Refining a minibinder against a DUF4826 protein

A methionine on one of the target's helices lies at the center of this site, with a leucine one turn away and charged side chains around the rim. The target is a DUF4826 domain-containing protein from Ferrimonas, possibly just one domain of it, and the binder is a helical protein of 71 residues. All structures and binding effects described here come from prediction, not from experiment.

Target sequence: MTEQANVEQQQAAWVREQFQKANKFMAEKGILPGKVIMKESRHLAPMIAIWKIEENGPRKRRYWVLSGDLPTDMVAESAAPNARELVRHFSLSWQMKAENLLQSQDPTQQQMARLLINRAEGLGQMHRDDRIWGDMPMVS

Starting binder: MKPLSWSELLELGDKGEDRELFLELFRRIFARHRNASKEYLEELLEDLREVFPEYFSDEDYEAFREAIRRR

Predicted complex (target, then binder):
């Protein structure tokens, strides 16, 4: 067994764990998870996984779900046109919520808000990094 | 012991649709990035407008843009 094969197996297991986490999160929000739109989903192991998931319900609404080494969160499909812009959406959404939480007199909420800002800034850095998304043109 | 989950934290941070509060939170975000370049701040402004379009009138947007330009 090679070290490279070990790493690949660990990453695949991590991705499966993130999928389970995303489905559980949707169910907890009262939305029955259905099929995954793999074409629009992205896996950036071991940091984040971005899922586009269609509900199993009569309206067939679609949602973006973010999971990974950060909070799990979800928004309607219309919040972003693709996975890269979804990362920007959560980066800014979390910064807004964190600034609000810093107004709290609760030290635990303040501490968690600072952690949330750290994660949100990491998402912002990922969004701006063309190397992650391959958006830089290779031909003129 | 009742640890606060991230989901509960994110819900606590949601202020709803109070526009004036959103504008104040935008100002705080810009203040946190006060040492960033003008280019970064301009991108941040465009990002905020695209993500939260309902909370930016044309007047609000121009006020933020002018403040960045004067730096």
């Amino acid at each position: 067994m090679t070290e490279q094969a070990n790493v690949e197996q660990q990453q695949a297991a991590w991705v499966r764990e993130q999928f389970q986490k995303a489905n559980k999160f949707m169910a907890e929000k009262g939305i029955l998870p259905g099929k995954v739109i793999m074409k629009e989903s992205r896996h950036l192991a071991p940091m984040i996984a971005i899922w586009k998931i269609e509900e199993n319900g009569p309206r067939k609404r679609r949602y973006w779900v973010l999971s990974g080494d950060l909070p799990t969160d979800m928004v309607a499909e219309s919040a972003a046109p693709n996975a890269r812009e979804l990362v920007r959406h959560f980066s800014l959404s979390w910064q807004m919520k964190a600034e609000n939480l810093l107004q709290s007199q609760d030290p635990t909420q303040q501490q968690m808000a600072r952690l949330l800002i750290n994660r949100a800034e990491g998402l912002g850095q990922m969004h701006r990094d063309d190397r992650i998304w391959g958006d830089m043109p290779m031909v003129s | 012991m009742k640890p606060l989950s991230w989901s509960e934290l994110l819900e606590l941070g949601d202020k709803g649709e109070d526009r004036e509060l959103f504008l104040e939170l935008f100002r705080r975000i810009f203040a946190r990035h006060r040492n960033a370049s003008k280019e970064y701040l301009e991108e941040l402004l465009e990002d905020l407008r695209e993500v939260f379009p309902e909370y930016f009138s044309d007047e609000d947007y121009e006020a933020f843009r002018e403040a960045i330009r004067r730096r």

The central methionine is target M96. Swapped residues always belong to the binder, and their partners are marked as the target's. Each variant is compared with the working design, the best one so far.

Variant 1. W6G removes a tryptophan in helix 1 that rests against target P71, M112, L115 and L116. The predicted effect is negative. Glycine only grazes target M112, so a hydrophobic patch loses its cover, and the flexible backbone may also loosen the helix.

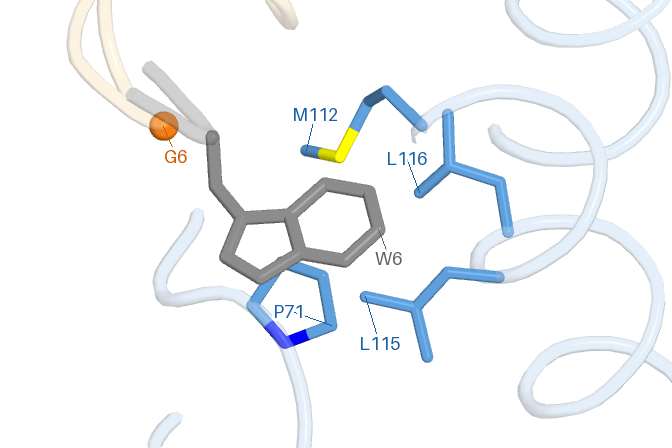
W6G beside target P71, M112, L115 and L116, with the old side chain gray, the new residue orange and target residues blue. Each close-up shows one of several predicted models, with close polar atoms joined by dashes; some don't hold up in repeat predictions, and the text doesn't count them.

Variant 2. L4M, E43P and F52L come together. L4 touches target M112, E43 brushes target R128, and F52 lies against target L92 and M96. The calculation strongly disfavors the set and finds no reliable binding arrangement. Proline probably disrupts helix 3, though the other swaps may contribute.

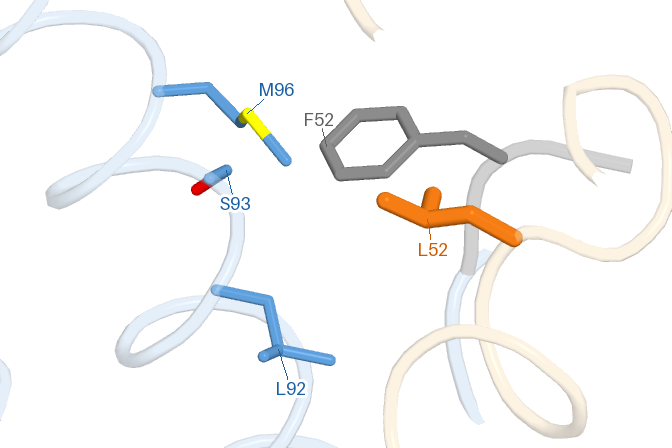
F52L with target L92, S93 and M96.

Variant 3. E11D shortens a glutamate paired with target K29, while R32G removes an arginine that pairs with target E99 and leans on target I117. The predicted effect is strongly negative. D11 keeps its salt bridge, but G32 holds no lasting contact. That makes R32G the likelier cause, although neither swap is tested alone.

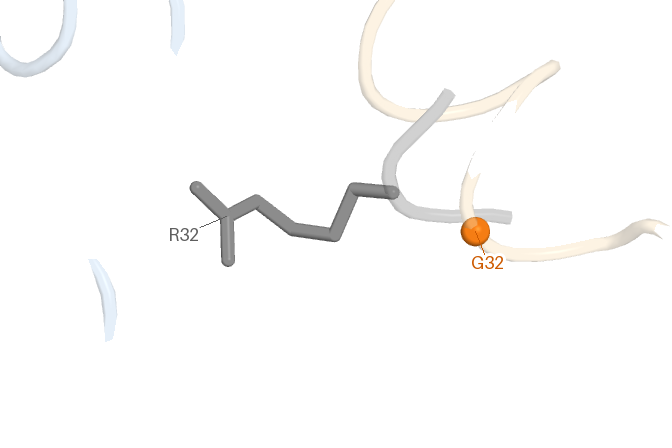
R32G, with the earlier binder superimposed on the variant's pose.

Variant 4. L12G, E43D and E50Q alter two marginal contacts and a salt bridge. L12 skims target N100, L101 and Q109, E43 skims target R128, and E50 pairs with target R88. This variant is heavily disfavored by the calculation. No dependable pose emerges. Glutamine gives up the charge, and glycine and aspartate both suit helices poorly, so several explanations are possible.

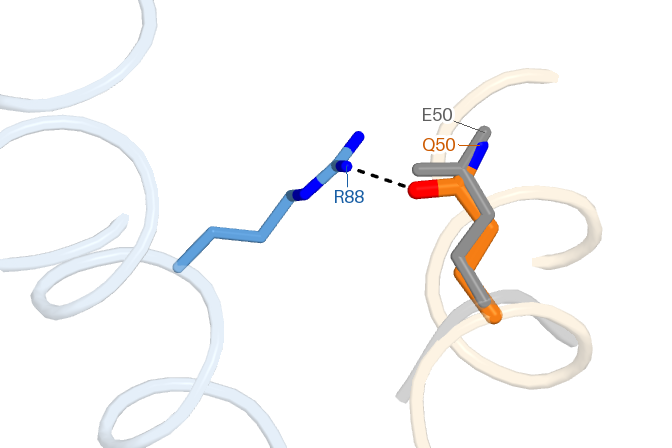
E50Q with target R88.

Variant 5. A36R replaces a loop alanine that has no regular partner on the target. The predicted effect is positive, and this becomes the working design. R36 has no regular partner either, so the contacts leave the gain unexplained.

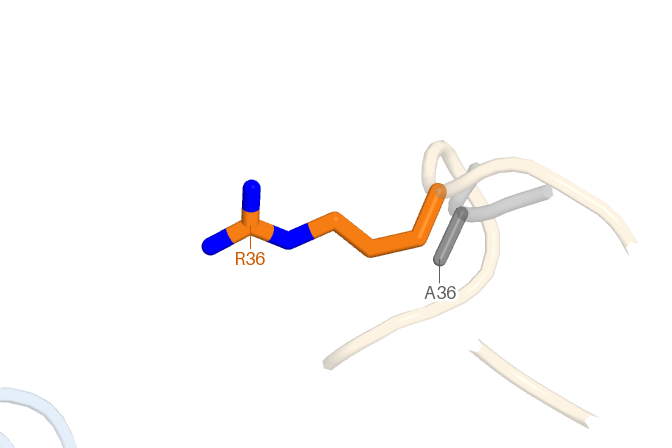
A36R, with no target residue near enough to show.

Variant 6. G13E adds a side chain in helix 1 where the glycine backbone hydrogen-bonds to target N100. The calculation is indifferent, and the swap is not kept. The hydrogen bond disappears and the binder shifts, with W6 leaving target M112 and L115 while D47 reaches target L92 and F52 reaches target H89. These changes may offset each other.

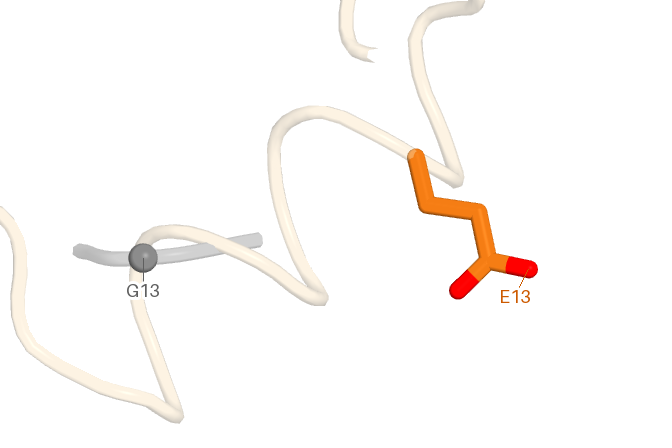
G13E, with the earlier binder superimposed on the variant's pose.

Variant 7. K15R, I29V and Y40F are all conservative swaps. K15 grazes target N100, I29 sits against target Q95 and M96, and Y40 both contacts and hydrogen-bonds to target R128. The calculation favors the trio, and all three enter the working design. R15 still grazes target N100, V29 keeps target Q95, and F40 stays against target R128 without the hydrogen bond. Binder R36 now lies near that similarly charged arginine. Nothing here accounts for the gain, but the tyrosine hydroxyl appears dispensable.

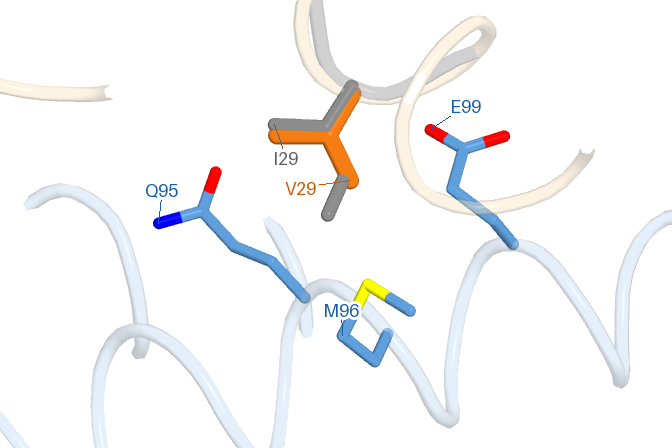
I29V with target Q95, M96 and E99.

Variant 8. L9F, D47M and F52Y change three interface residues. L9 contacts target L101, Q109 and M112, D47 pairs with target R88, and F52 meets target L92, S93 and M96. A large negative effect is predicted, with no trustworthy pose. Crowding from the larger side chains or loss of the aspartate's charge could be responsible.

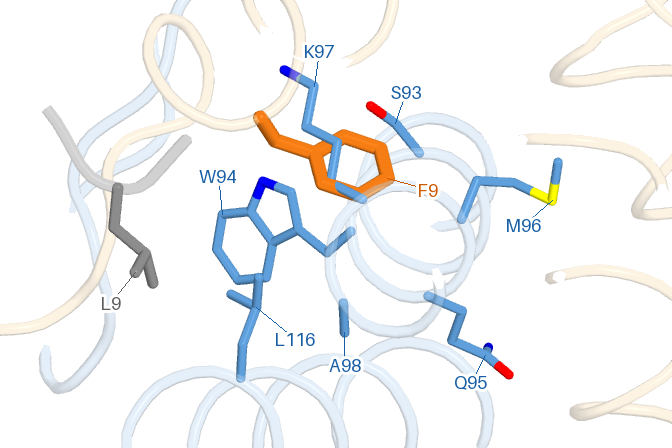
L9F, with the variant superimposed on the earlier pose, alongside target S93 through A98 and L116.

Variant 9. L48I reshapes a leucine lying against target L92, and Y61K replaces a helix 4 tyrosine with no steady target partner. The pair is favored by the calculation and joins the working design. I48 keeps the same partner and K61 gains none, while R28 loses its hydrogen bond to target Q103 and F52 leaves target M96. The benefit may arise within the binder's own fold, but it cannot be assigned to either swap.

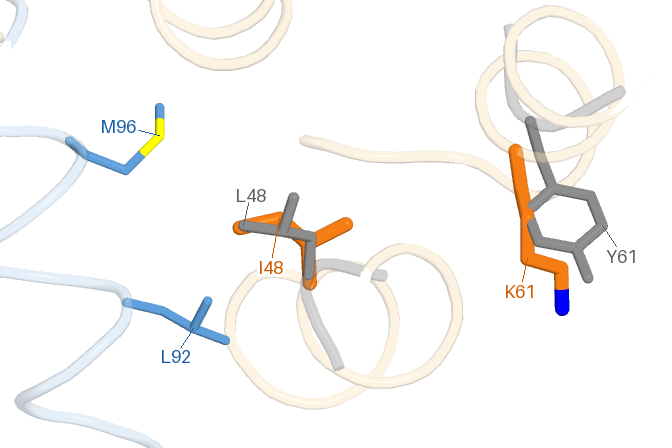
L48I and Y61K, with target L92 and M96.

Variant 10. L44N puts a polar side chain in helix 3, where leucine only just reaches target L92. The predicted effect is sharply negative. The model can no longer place the binder with confidence. Since the direct contact was so light, L44 probably matters by supporting the binder's hydrophobic core, a job for which asparagine is poorly suited.

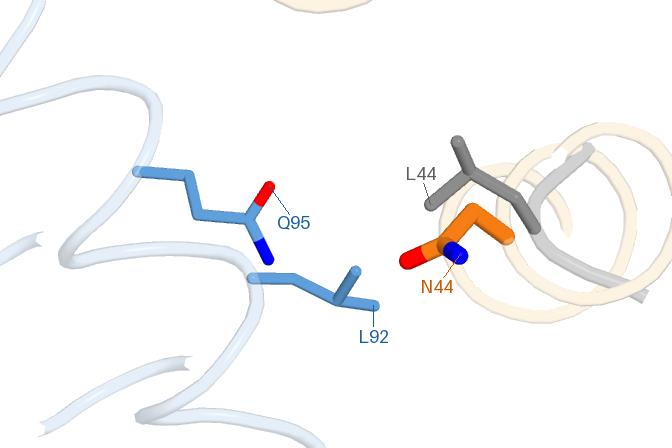
L44N with target L92 and Q95.

Variant 11. E11H replaces the salt-bridge partner of target K29, and F26P replaces a ring resting on target M96. The calculation strongly disfavors the combination. Neither new residue holds a target contact. Proline likely distorts helix 2 as well as removing the ring, though the lost charge pair may share the blame.

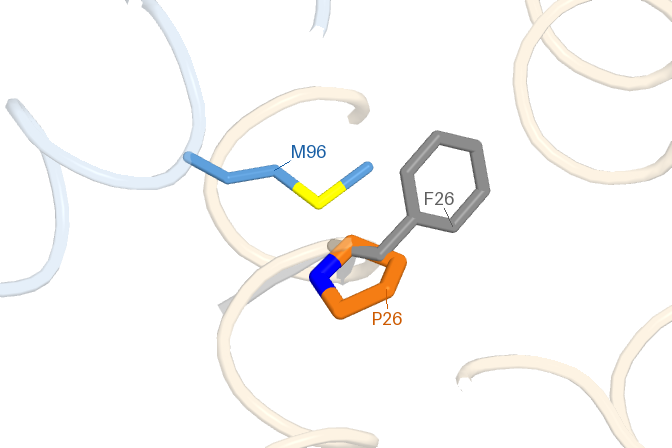
F26P with target M96.

Variant 12. S7G removes a serine that brushes target F25 and K29, and Y55F trims a loop tyrosine with no consistent target contact. The predicted effect is neutral, so the working design stands. Neither new residue engages the target, suggesting that both hydroxyls contribute little.

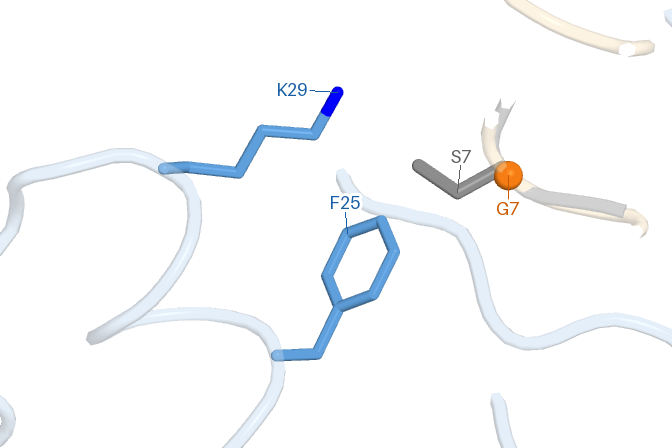
S7G with target F25 and K29.

Variant 13. S7T, D14E and E50D preserve each residue's chemistry. S7 lightly touches target F25 and K29, D14 lightly touches target K97 and N100, and E50 pairs with target R88. The calculation shows no preference, and the swaps are set aside. T7 settles against target F25, E14 makes a backbone hydrogen bond to target N100, and D50 retains the salt bridge. Either acid seems able to serve target R88.

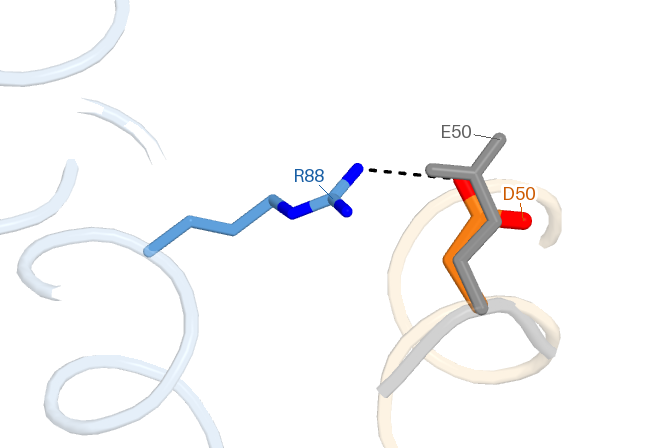
E50D with target R88.

Variant 14. E43R reverses a charge in helix 3 that now has no steady target partner. Predicted binding is about the same, and E43 stays. Arginine finds no partner either, which probably explains the tolerance.

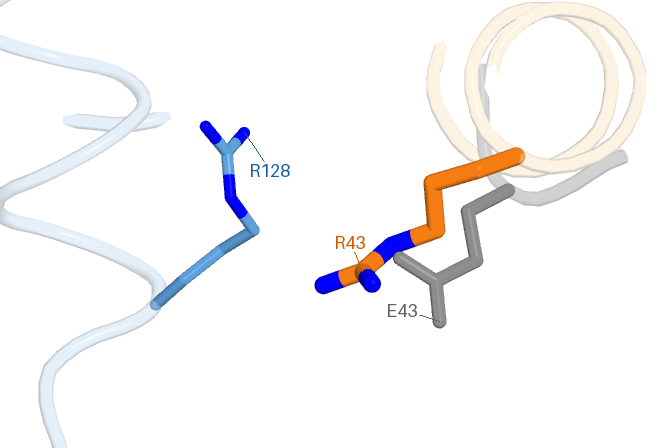
E43R with target R128.

Variant 15. S7G and E43R are combined, replacing the serine that skims target F25 and K29 and the glutamate that makes no stable contact. The predicted effect is neutral, and neither is adopted. G7 grazes target F25, and R43 approaches target R88 with no evident penalty for the like charges, perhaps because it sits at the interface's edge.

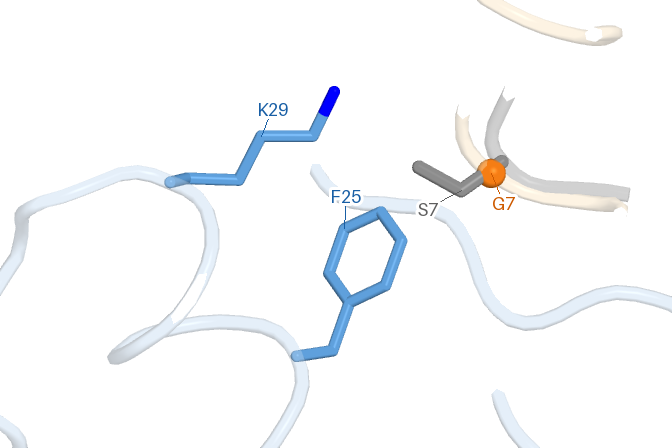
S7G with target F25 and K29.

Variant 16. R32W, D47R and V51Y introduce large side chains. R32 pairs with target E99 and touches target I117, D47 pairs with target R88, and V51 nestles against target R88, H89 and L92. The set is strongly disfavored by the calculation. No convincing pose remains. Lost salt bridges, repulsion from target R88 and crowding by the tyrosine are all plausible causes.

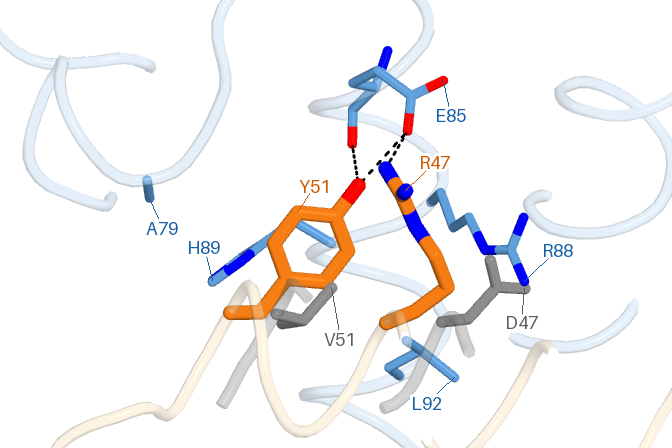
V51Y and D47R with target A79, E85, R88, H89 and L92.

Variant 17. L25R and F52N make two hydrophobic positions polar. L25 lies against target M96, E99 and N100, and F52 against target L92 and S93. The predicted effect is negative by a wide margin. R25 still reaches target M96 and N100 but does not pair with target E99. N52 loses contact, and E50 separates from target R88. A new salt bridge from D14 to target K97 apparently cannot make up for a less hydrophobic center.

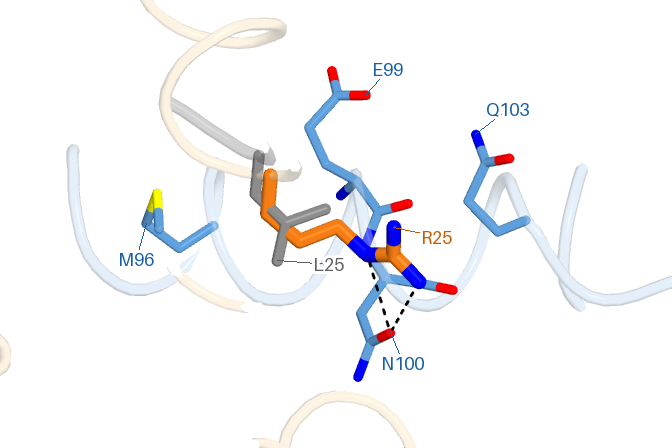
L25R with target M96, E99, N100 and Q103.

Variant 18. W6D replaces the tryptophan covering target P71, M112, L115 and L116, and L21M replaces a leucine grazing target N100. The calculation rates the pair about level with the working design, which is retained. D6 touches only target M112, and M21 makes no steady contact. Unlike glycine in variant 1, aspartate may compensate by stabilizing the start of helix 1, though L21M and the intervening swaps cloud the comparison.

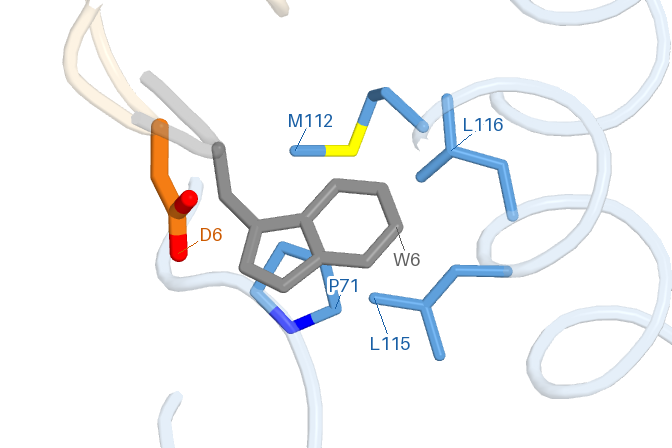
W6D with target P71, M112, L115 and L116.

Variant 19. Y55F, on its own, removes the hydroxyl from a loop tyrosine with no regular target partner. The predicted effect is neutral, and the swap is not kept. F55 also stays clear of the target, consistent with variant 12.

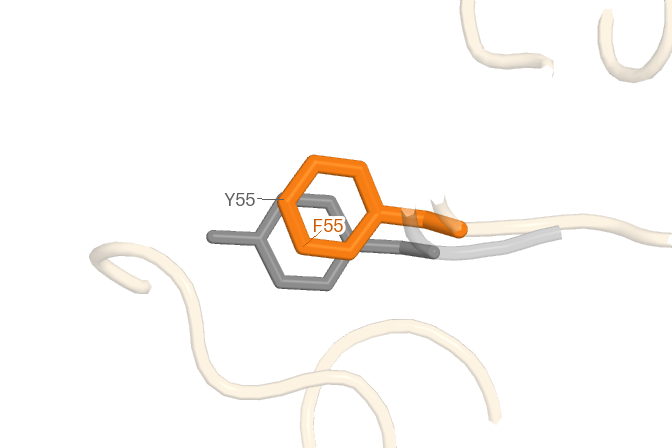
Y55F, with no target residue near enough to show.

The best design overall is variant 9, which carries K15R, I29V, A36R, Y40F, L48I and Y61K. The calculation favors it strongly over the start and models its interface with confidence.

Final binder: MKPLSWSELLELGDRGEDRELFLELFRRVFARHRNRSKEFLEELLEDIREVFPEYFSDEDKEAFREAIRRR

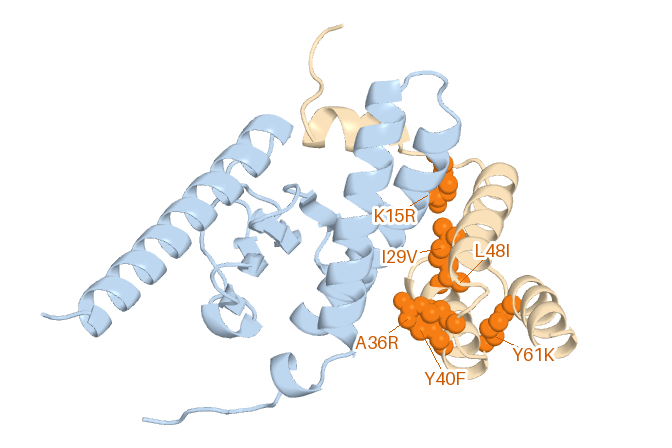
The final complex, with the target pale blue, the binder pale orange and side chains that differ from the start as orange spheres.

The predictions favor a hydrophobic center, with binder F22, L25, F26 and V29 around target M96, and I48, V51 and F52 around target L92, probably supported by a nonpolar residue at binder position 44. Binder W6, L9 and L10 cover a second patch that includes target L101, M112 and L116, although tryptophan is not indispensable there. At the rim, the favored design places acids at binder positions 47 and 50 against target R88, an acid at 11 against target K29, and arginine at 32 against target E99. Evidence for these individual pairs comes only from combined swaps.

The calculation argues against polar residues in the hydrophobic center, glycine at binder position 6, and combinations that put proline in a helix, remove salt bridges or add bulk at close contacts. It tolerates the changes tried at binder positions 7 and 55, and arginine at 43. Its gains come from conservative interface swaps and from positions with no steady target contact, all of which leave the central packing largely intact.